Scientist: The starting design is an antibody Fv against an HTH cro/C1-type domain-containing protein.

Target: MILKNRLKELRARDGLNQSELAKLAGVSRQSISLLERGEYTPSVIIAITIAQIFKEPVENVFSLVEEEE

Starting design: VH: EVQLVQSGAEVKKPGASVKVSCKASGYTFRKYGIHWVRQAPGQGLEWIGGIFIRIGGSVYRRKFQGRVTMTADTSTSTVYMELSSLRSEDTAVYYCARGEPPNVLEVWGQGTLVTVSS VL: DVQVTQSPSSLSASVGDRVTITCRSSQSLSEDDDDDLLSWYLHKPGKAPQLLIYEASNRASGVPDRFSGSGSGTDFTLTISSLQPEDFATYYCMQSWDVPFTFGQGTKVEIK

With each chain numbered sequentially, how does the antibody sit?

Colleague: All structures and binding effects here are computed, not measured. Heavy-chain CDR-H2 covers a hydrophobic patch around target Leu16 and Ile53. Light-chain CDR-L3 meets target Asn17, Ser19 and Glu20, while acidic CDR-L1 faces target Arg29 and Arg37.

Scientist: What do heavy-chain I55H and N103T do?

Colleague: Ile55 rests against target Asp14, Leu16 and Ile53, and Asn103 hydrogen-bonds to target Glu20. The candidate scores below the starting design. Thr103 keeps that bond, but His55 trades target Asp14 and Leu16 for Leu24. Polar histidine may suit this patch less well, though either mutation could be responsible.

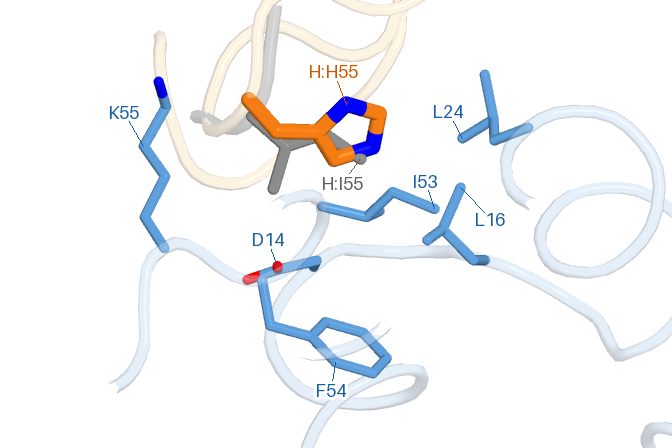
Heavy-chain I55H near target Asp14, Leu16, Leu24 and Ile53, with the old side chain gray, the new orange and target residues blue. These views use one predicted model apiece and draw its polar contacts as dashes; the discussion ignores those that don't recur across predictions.

Scientist: And heavy-chain F52M with light-chain D34N?

Colleague: Phe52 covers target Gly15, Leu16 and Glu20, while Asp34 grazes target Gln18. Predicted affinity falls. Met52 reaches target Leu24 but leaves Gly15, and Asn34 has no lasting contact. A flat ring may fit this surface better than a flexible chain.

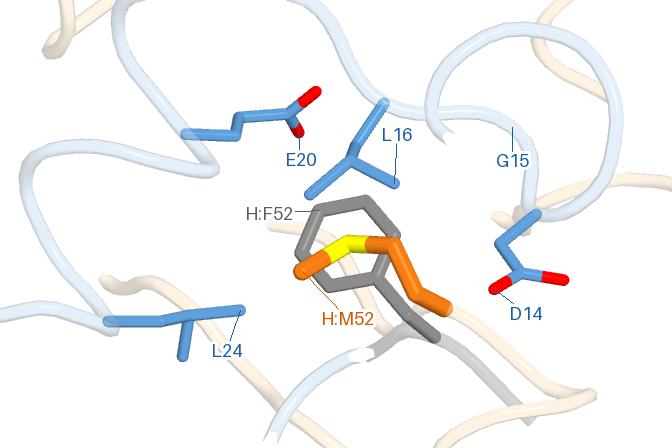
Heavy-chain F52M beside target Gly15, Leu16, Glu20 and Leu24.

Scientist: How about heavy-chain R54Y and G57E?

Colleague: Arg54 lies near target Arg13, forms a salt bridge with Asp14, and makes backbone-mediated hydrogen bonds with Phe54 and Lys55. Gly57 brushes target Leu24. The predicted effect is strongly negative. No reliable pose emerges, so losing the salt bridge is only a possible explanation.

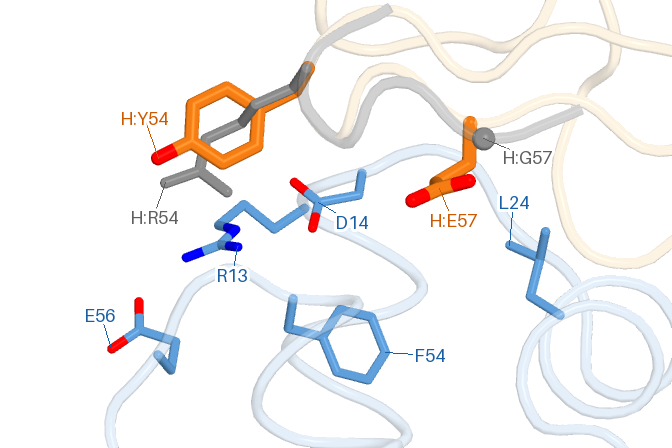
Heavy-chain R54Y and G57E with target Arg13, Asp14 and Leu24.

Scientist: Heavy-chain S58A alone?

Colleague: Ser58 only skims target Leu24. Predicted affinity is essentially unchanged, and the incumbent stays. Alanine makes the same marginal contact, suggesting the hydroxyl contributes little.

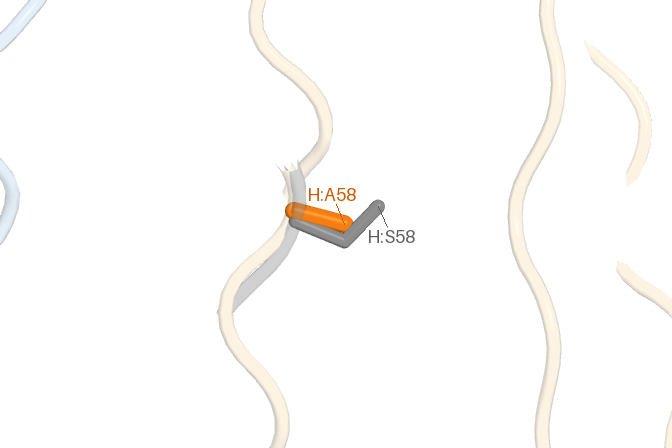
Heavy-chain S58A, with no target residue close enough to draw.

Scientist: What if heavy-chain R54Y comes with G57A?

Colleague: These again replace the partner of target Asp14 and the glycine beside target Leu24. The pair is computed to be unfavorable. The drop is smaller than with Glu57, so alanine may be easier to accommodate, but the pose is too uncertain to show why.

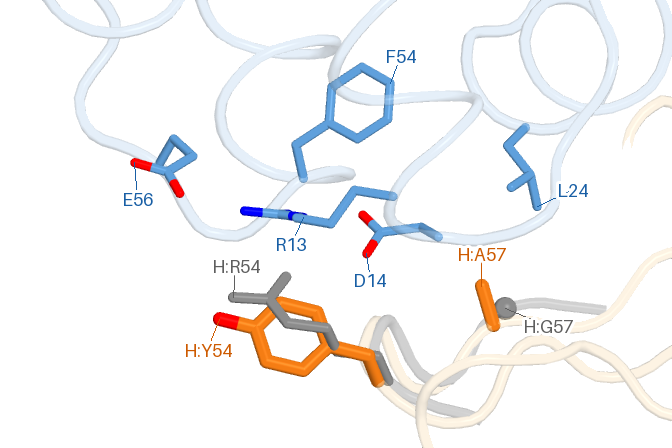
Heavy-chain R54Y and G57A with target Arg13, Asp14 and Leu24.

Scientist: And heavy-chain R54Y with light-chain V99L?

Colleague: Arg54 pairs with target Asp14; Val99 touches target Ser19 and Glu20, its backbone hydrogen-bonding to Ser19. This candidate scores far below the incumbent. Its pose is also unresolved. Tyr54 is common to these losses, which casts suspicion on it without isolating it.

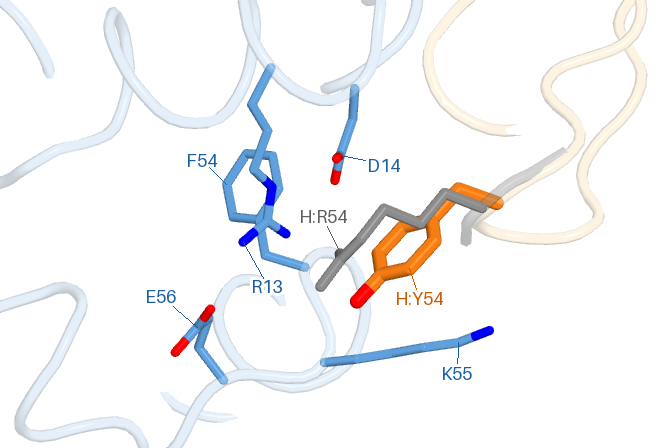
Heavy-chain R54Y with target Arg13, Asp14, Phe54 and Lys55.

Scientist: What does light-chain V99N do by itself?

Colleague: It replaces the valine lying against target Ser19 and Glu20. Predicted affinity falls. Asn99 retains the backbone bond and the Glu20 contact but no longer packs against Ser19, so a nonpolar side chain probably fits better here.

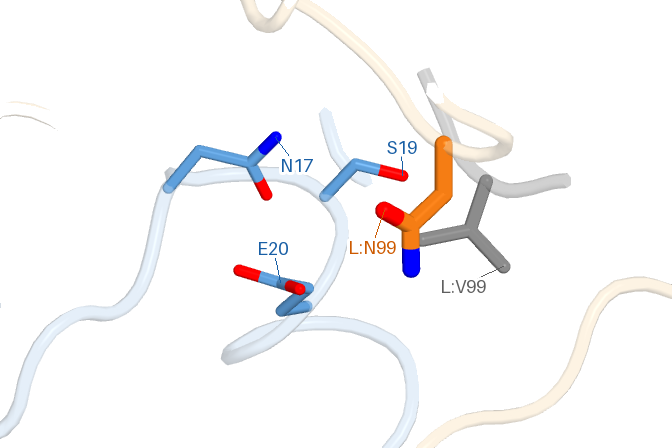
Light-chain V99N beside target Asn17, Ser19 and Glu20.

Scientist: Light-chain S96T and V99I?

Colleague: Ser96 bonds through its backbone to target Asn17, and Val99 sits on target Ser19 and Glu20. The candidate scores about level with the incumbent and is not kept. Thr96 preserves its bond, while Ile99 reaches target Lys23 but loses the backbone bond to Ser19. Gains and losses may cancel.

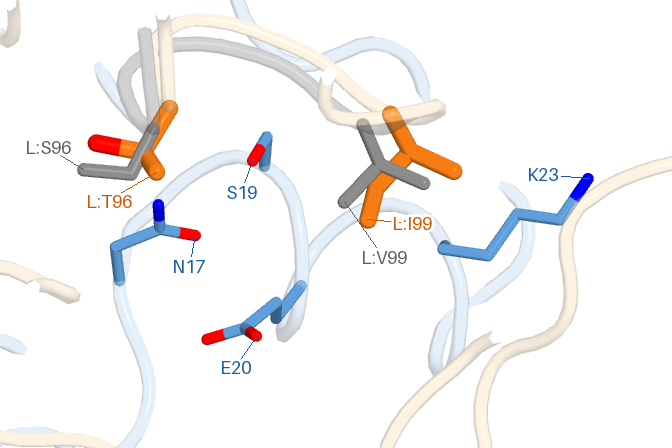
Light-chain S96T and V99I with target Asn17, Ser19, Glu20 and Lys23.

Scientist: Suppose light-chain S96T accompanies heavy-chain N103A.

Colleague: Ser96 hydrogen-bonds to target Asn17, and Asn103 to target Glu20. Predicted affinity rises, and both mutations carry forward. Thr96 keeps its bond, whereas Ala103 hardly reaches the target. Heavy-chain Pro101 now meets target Gly15, and light-chain Glu31 gains target Ser33 and Arg37, although some hydrogen bonds disappear elsewhere. The loops may settle better, but neither mutation earns sole credit.

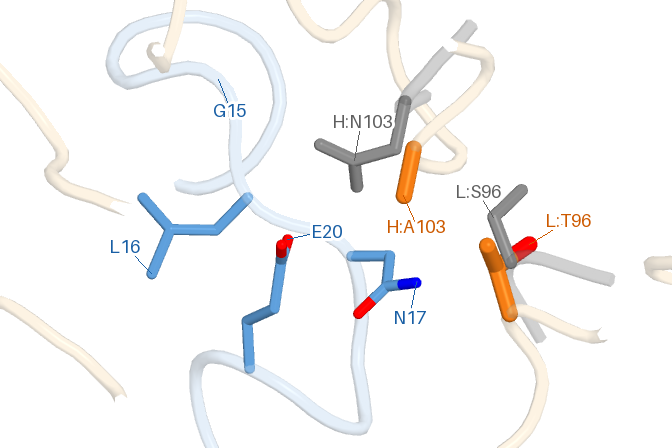
Heavy-chain N103A and light-chain S96T with target Gly15, Asn17 and Glu20.

Scientist: From there, heavy-chain F52Y and light-chain E31R?

Colleague: Phe52 covers target Gly15, Leu16 and Glu20. Glu31 forms salt bridges with target Arg29 and Arg37 and a hydrogen bond with Ser33. The predicted effect is negative. Tyr52 bonds to Glu20 but leaves Gly15, and Arg31 puts positive charge beside Arg29. Replacing attraction with repulsion is a plausible cause.

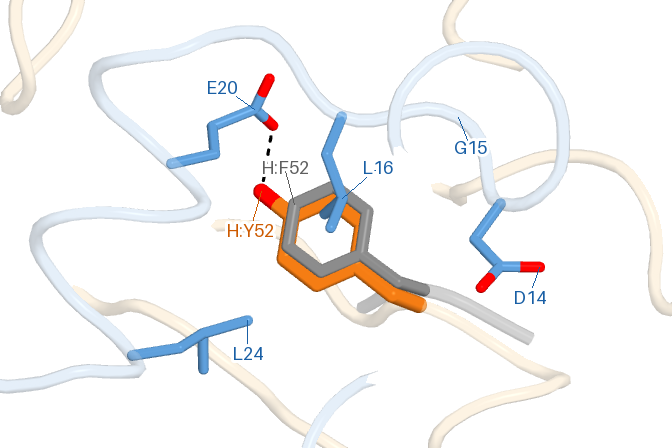
Heavy-chain F52Y near target Gly15, Leu16 and Glu20.

Scientist: What about heavy-chain R54W and A103L?

Colleague: Arg54 lies against target Arg13 and pairs with Asp14; Ala103 grazes target Asn17 and Glu20. This scores below the incumbent. Leu103 remains peripheral, and Trp54 touches Asp14 without balancing its charge, again suggesting that the salt bridge matters.

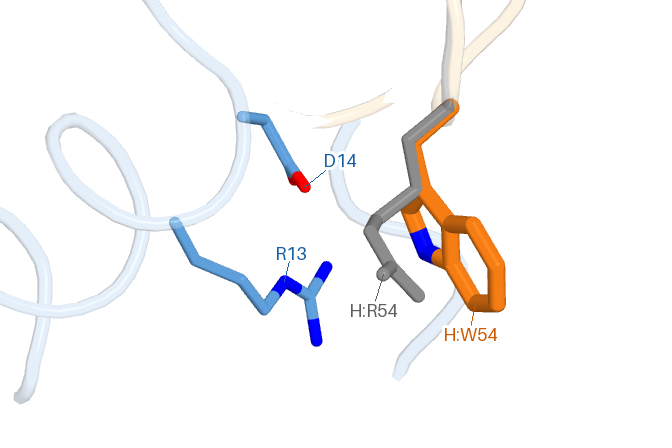
Heavy-chain R54W beside target Arg13 and Asp14.

Scientist: Heavy-chain R30T with P102G?

Colleague: Arg30 has no persistent target contact, and Pro102 just brushes target Asn17. The pair is computed to be favorable and joins the incumbent. Thr30 skims target Arg13 and Gly102 still brushes Asn17, so the contacts do not explain the gain. A freer loop or less positive charge near Arg13 might contribute.

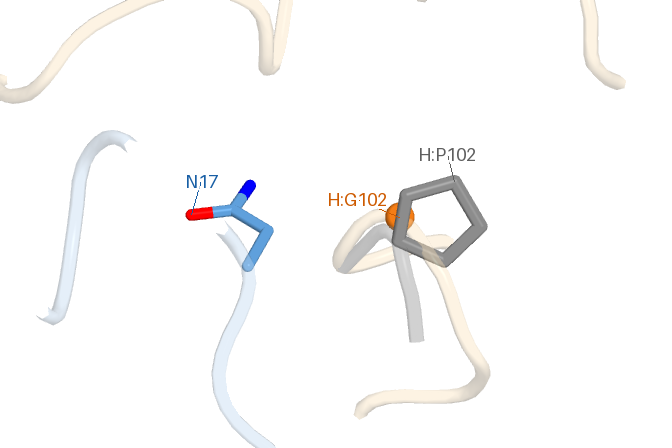
Heavy-chain P102G near target Asn17.

Scientist: How do light-chain W97F and V99I fare?

Colleague: Trp97 leans on target Arg29, with backbone bonds to Ser19 and Arg29. Val99 now touches target Ser19, Glu20 and Lys23. Predicted affinity falls. Both replacements keep their packing partners, but Phe97 lacks those bonds. The larger ring may help position the loop.

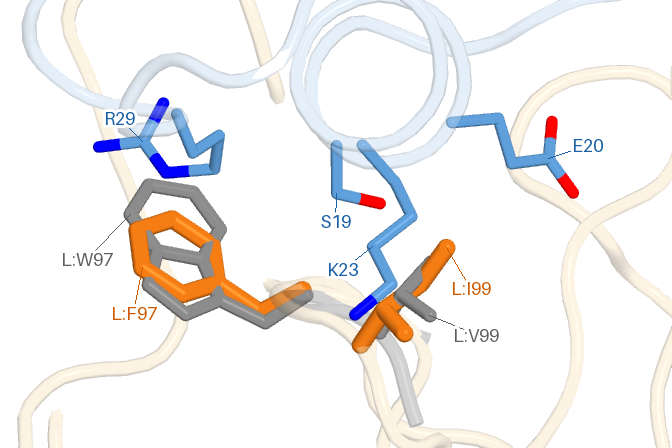
Light-chain W97F and V99I with target Ser19, Glu20, Lys23 and Arg29.

Scientist: And heavy-chain G57A with light-chain V99I?

Colleague: Gly57 lightly touches target Leu24, and Val99 meets target Ser19, Glu20 and Lys23. The combination is computed to be unfavorable. Ile99 keeps those neighbors, while Ala57 presses against Leu24 and heavy-chain Phe52 shifts from Leu24 to target Gly15. The added methyl might disturb the loop, but the contacts give no clear cause.

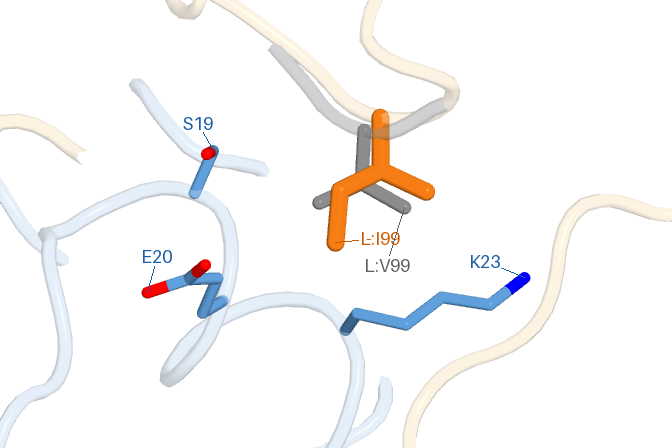
Light-chain V99I beside target Ser19, Glu20 and Lys23.

Scientist: Light-chain E31N with V99I?

Colleague: Glu31 engages target Arg29, Ser33 and Arg37, and Val99 sits as before. The candidate scores below the incumbent. Ile99 keeps valine's contacts, but Asn31 only grazes Arg29. The lost salt bridges probably outweigh new hydrogen bonds from light-chain Asp32 to target Gln18 and Ser33.

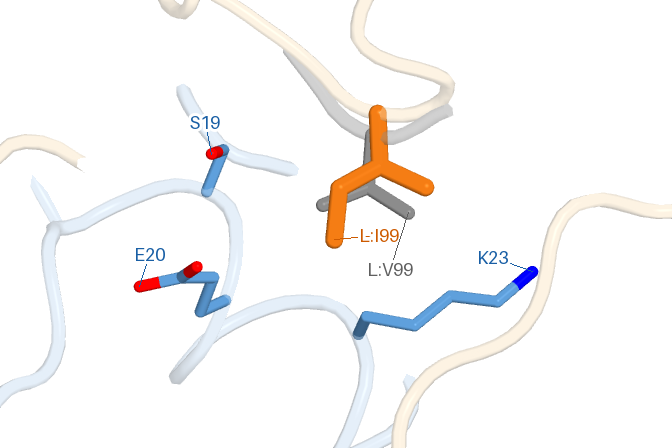
Light-chain V99I with target Ser19, Glu20 and Lys23.

Scientist: What happens with light-chain F101H?

Colleague: Phe101 rests against target Glu20. The predicted effect is positive, making this the incumbent. His101 keeps the packing and adds a hydrogen bond to Glu20. This mutation stands alone, so the gain belongs to it, probably because a polar ring suits the carboxylate.

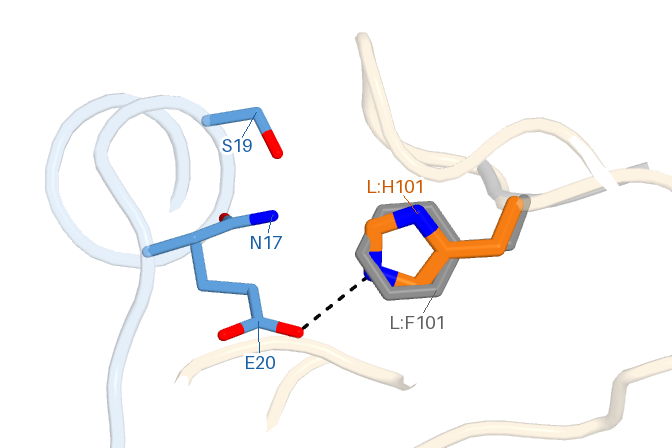
Light-chain F101H near target Asn17, Ser19 and Glu20.

Scientist: And heavy-chain P101M with light-chain D98I?

Colleague: Pro101 sits against target Gly15, and Asp98 skims target Ser19 and Arg29. Predicted affinity falls sharply. The antibody adopts a different pose, with Met101 against target Ser31, Leu35 and Tyr40, and Ile98 against target Glu39. Losing proline's rigidity or adding hydrophobic surface may undermine the original arrangement.

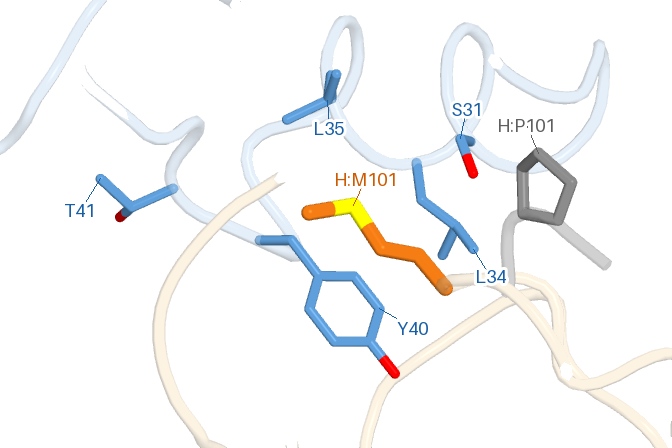
Heavy-chain P101M with target Ser31, Leu35 and Tyr40, the old binder laid onto the new pose.

Scientist: Which design is best overall?

Colleague: The one carrying heavy-chain R30T, P102G and N103A with light-chain S96T and F101H. It scores far above the start, with a confidently predicted interface.

Final design: VH: EVQLVQSGAEVKKPGASVKVSCKASGYTFTKYGIHWVRQAPGQGLEWIGGIFIRIGGSVYRRKFQGRVTMTADTSTSTVYMELSSLRSEDTAVYYCARGEPGAVLEVWGQGTLVTVSS VL: DVQVTQSPSSLSASVGDRVTITCRSSQSLSEDDDDDLLSWYLHKPGKAPQLLIYEASNRASGVPDRFSGSGSGTDFTLTISSLQPEDFATYYCMQTWDVPHTFGQGTKVEIK

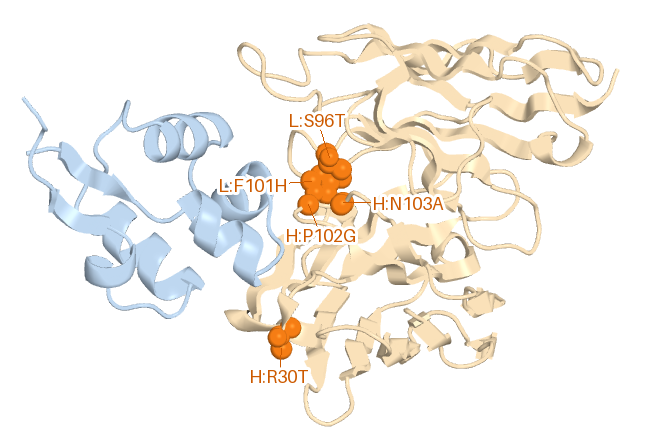
The final complex, target pale blue and binder pale orange, with side chains that differ from the start as orange spheres.

Scientist: So what does this target want from a binder?

Colleague: The predictions favor complementary charges: heavy-chain Arg54 against target Asp14, and light-chain Glu31 against target Arg29 and Arg37. They favor nonpolar cover from heavy-chain Phe52, Ile55 and Val59 across target Leu16, Leu24 and Ile53, with light-chain Trp97 on target Arg29 and light-chain Val99 on target Ser19.

Target Glu20 appears best served by hydrogen bonds from light-chain His101 and the backbone of heavy-chain Gly102, beside a small heavy-chain Ala103. The backbone of light-chain Thr96 holds target Asn17.

The predictions argue against aromatics at heavy-chain 54, removing the acid at light-chain 31, asparagine at light-chain 99, and replacing heavy-chain Pro101 and light-chain Asp98 together with larger hydrophobic residues. Most of this rests on paired mutations, so the clearest predicted preferences are in the light chain: histidine over phenylalanine at 101, and valine over asparagine at 99.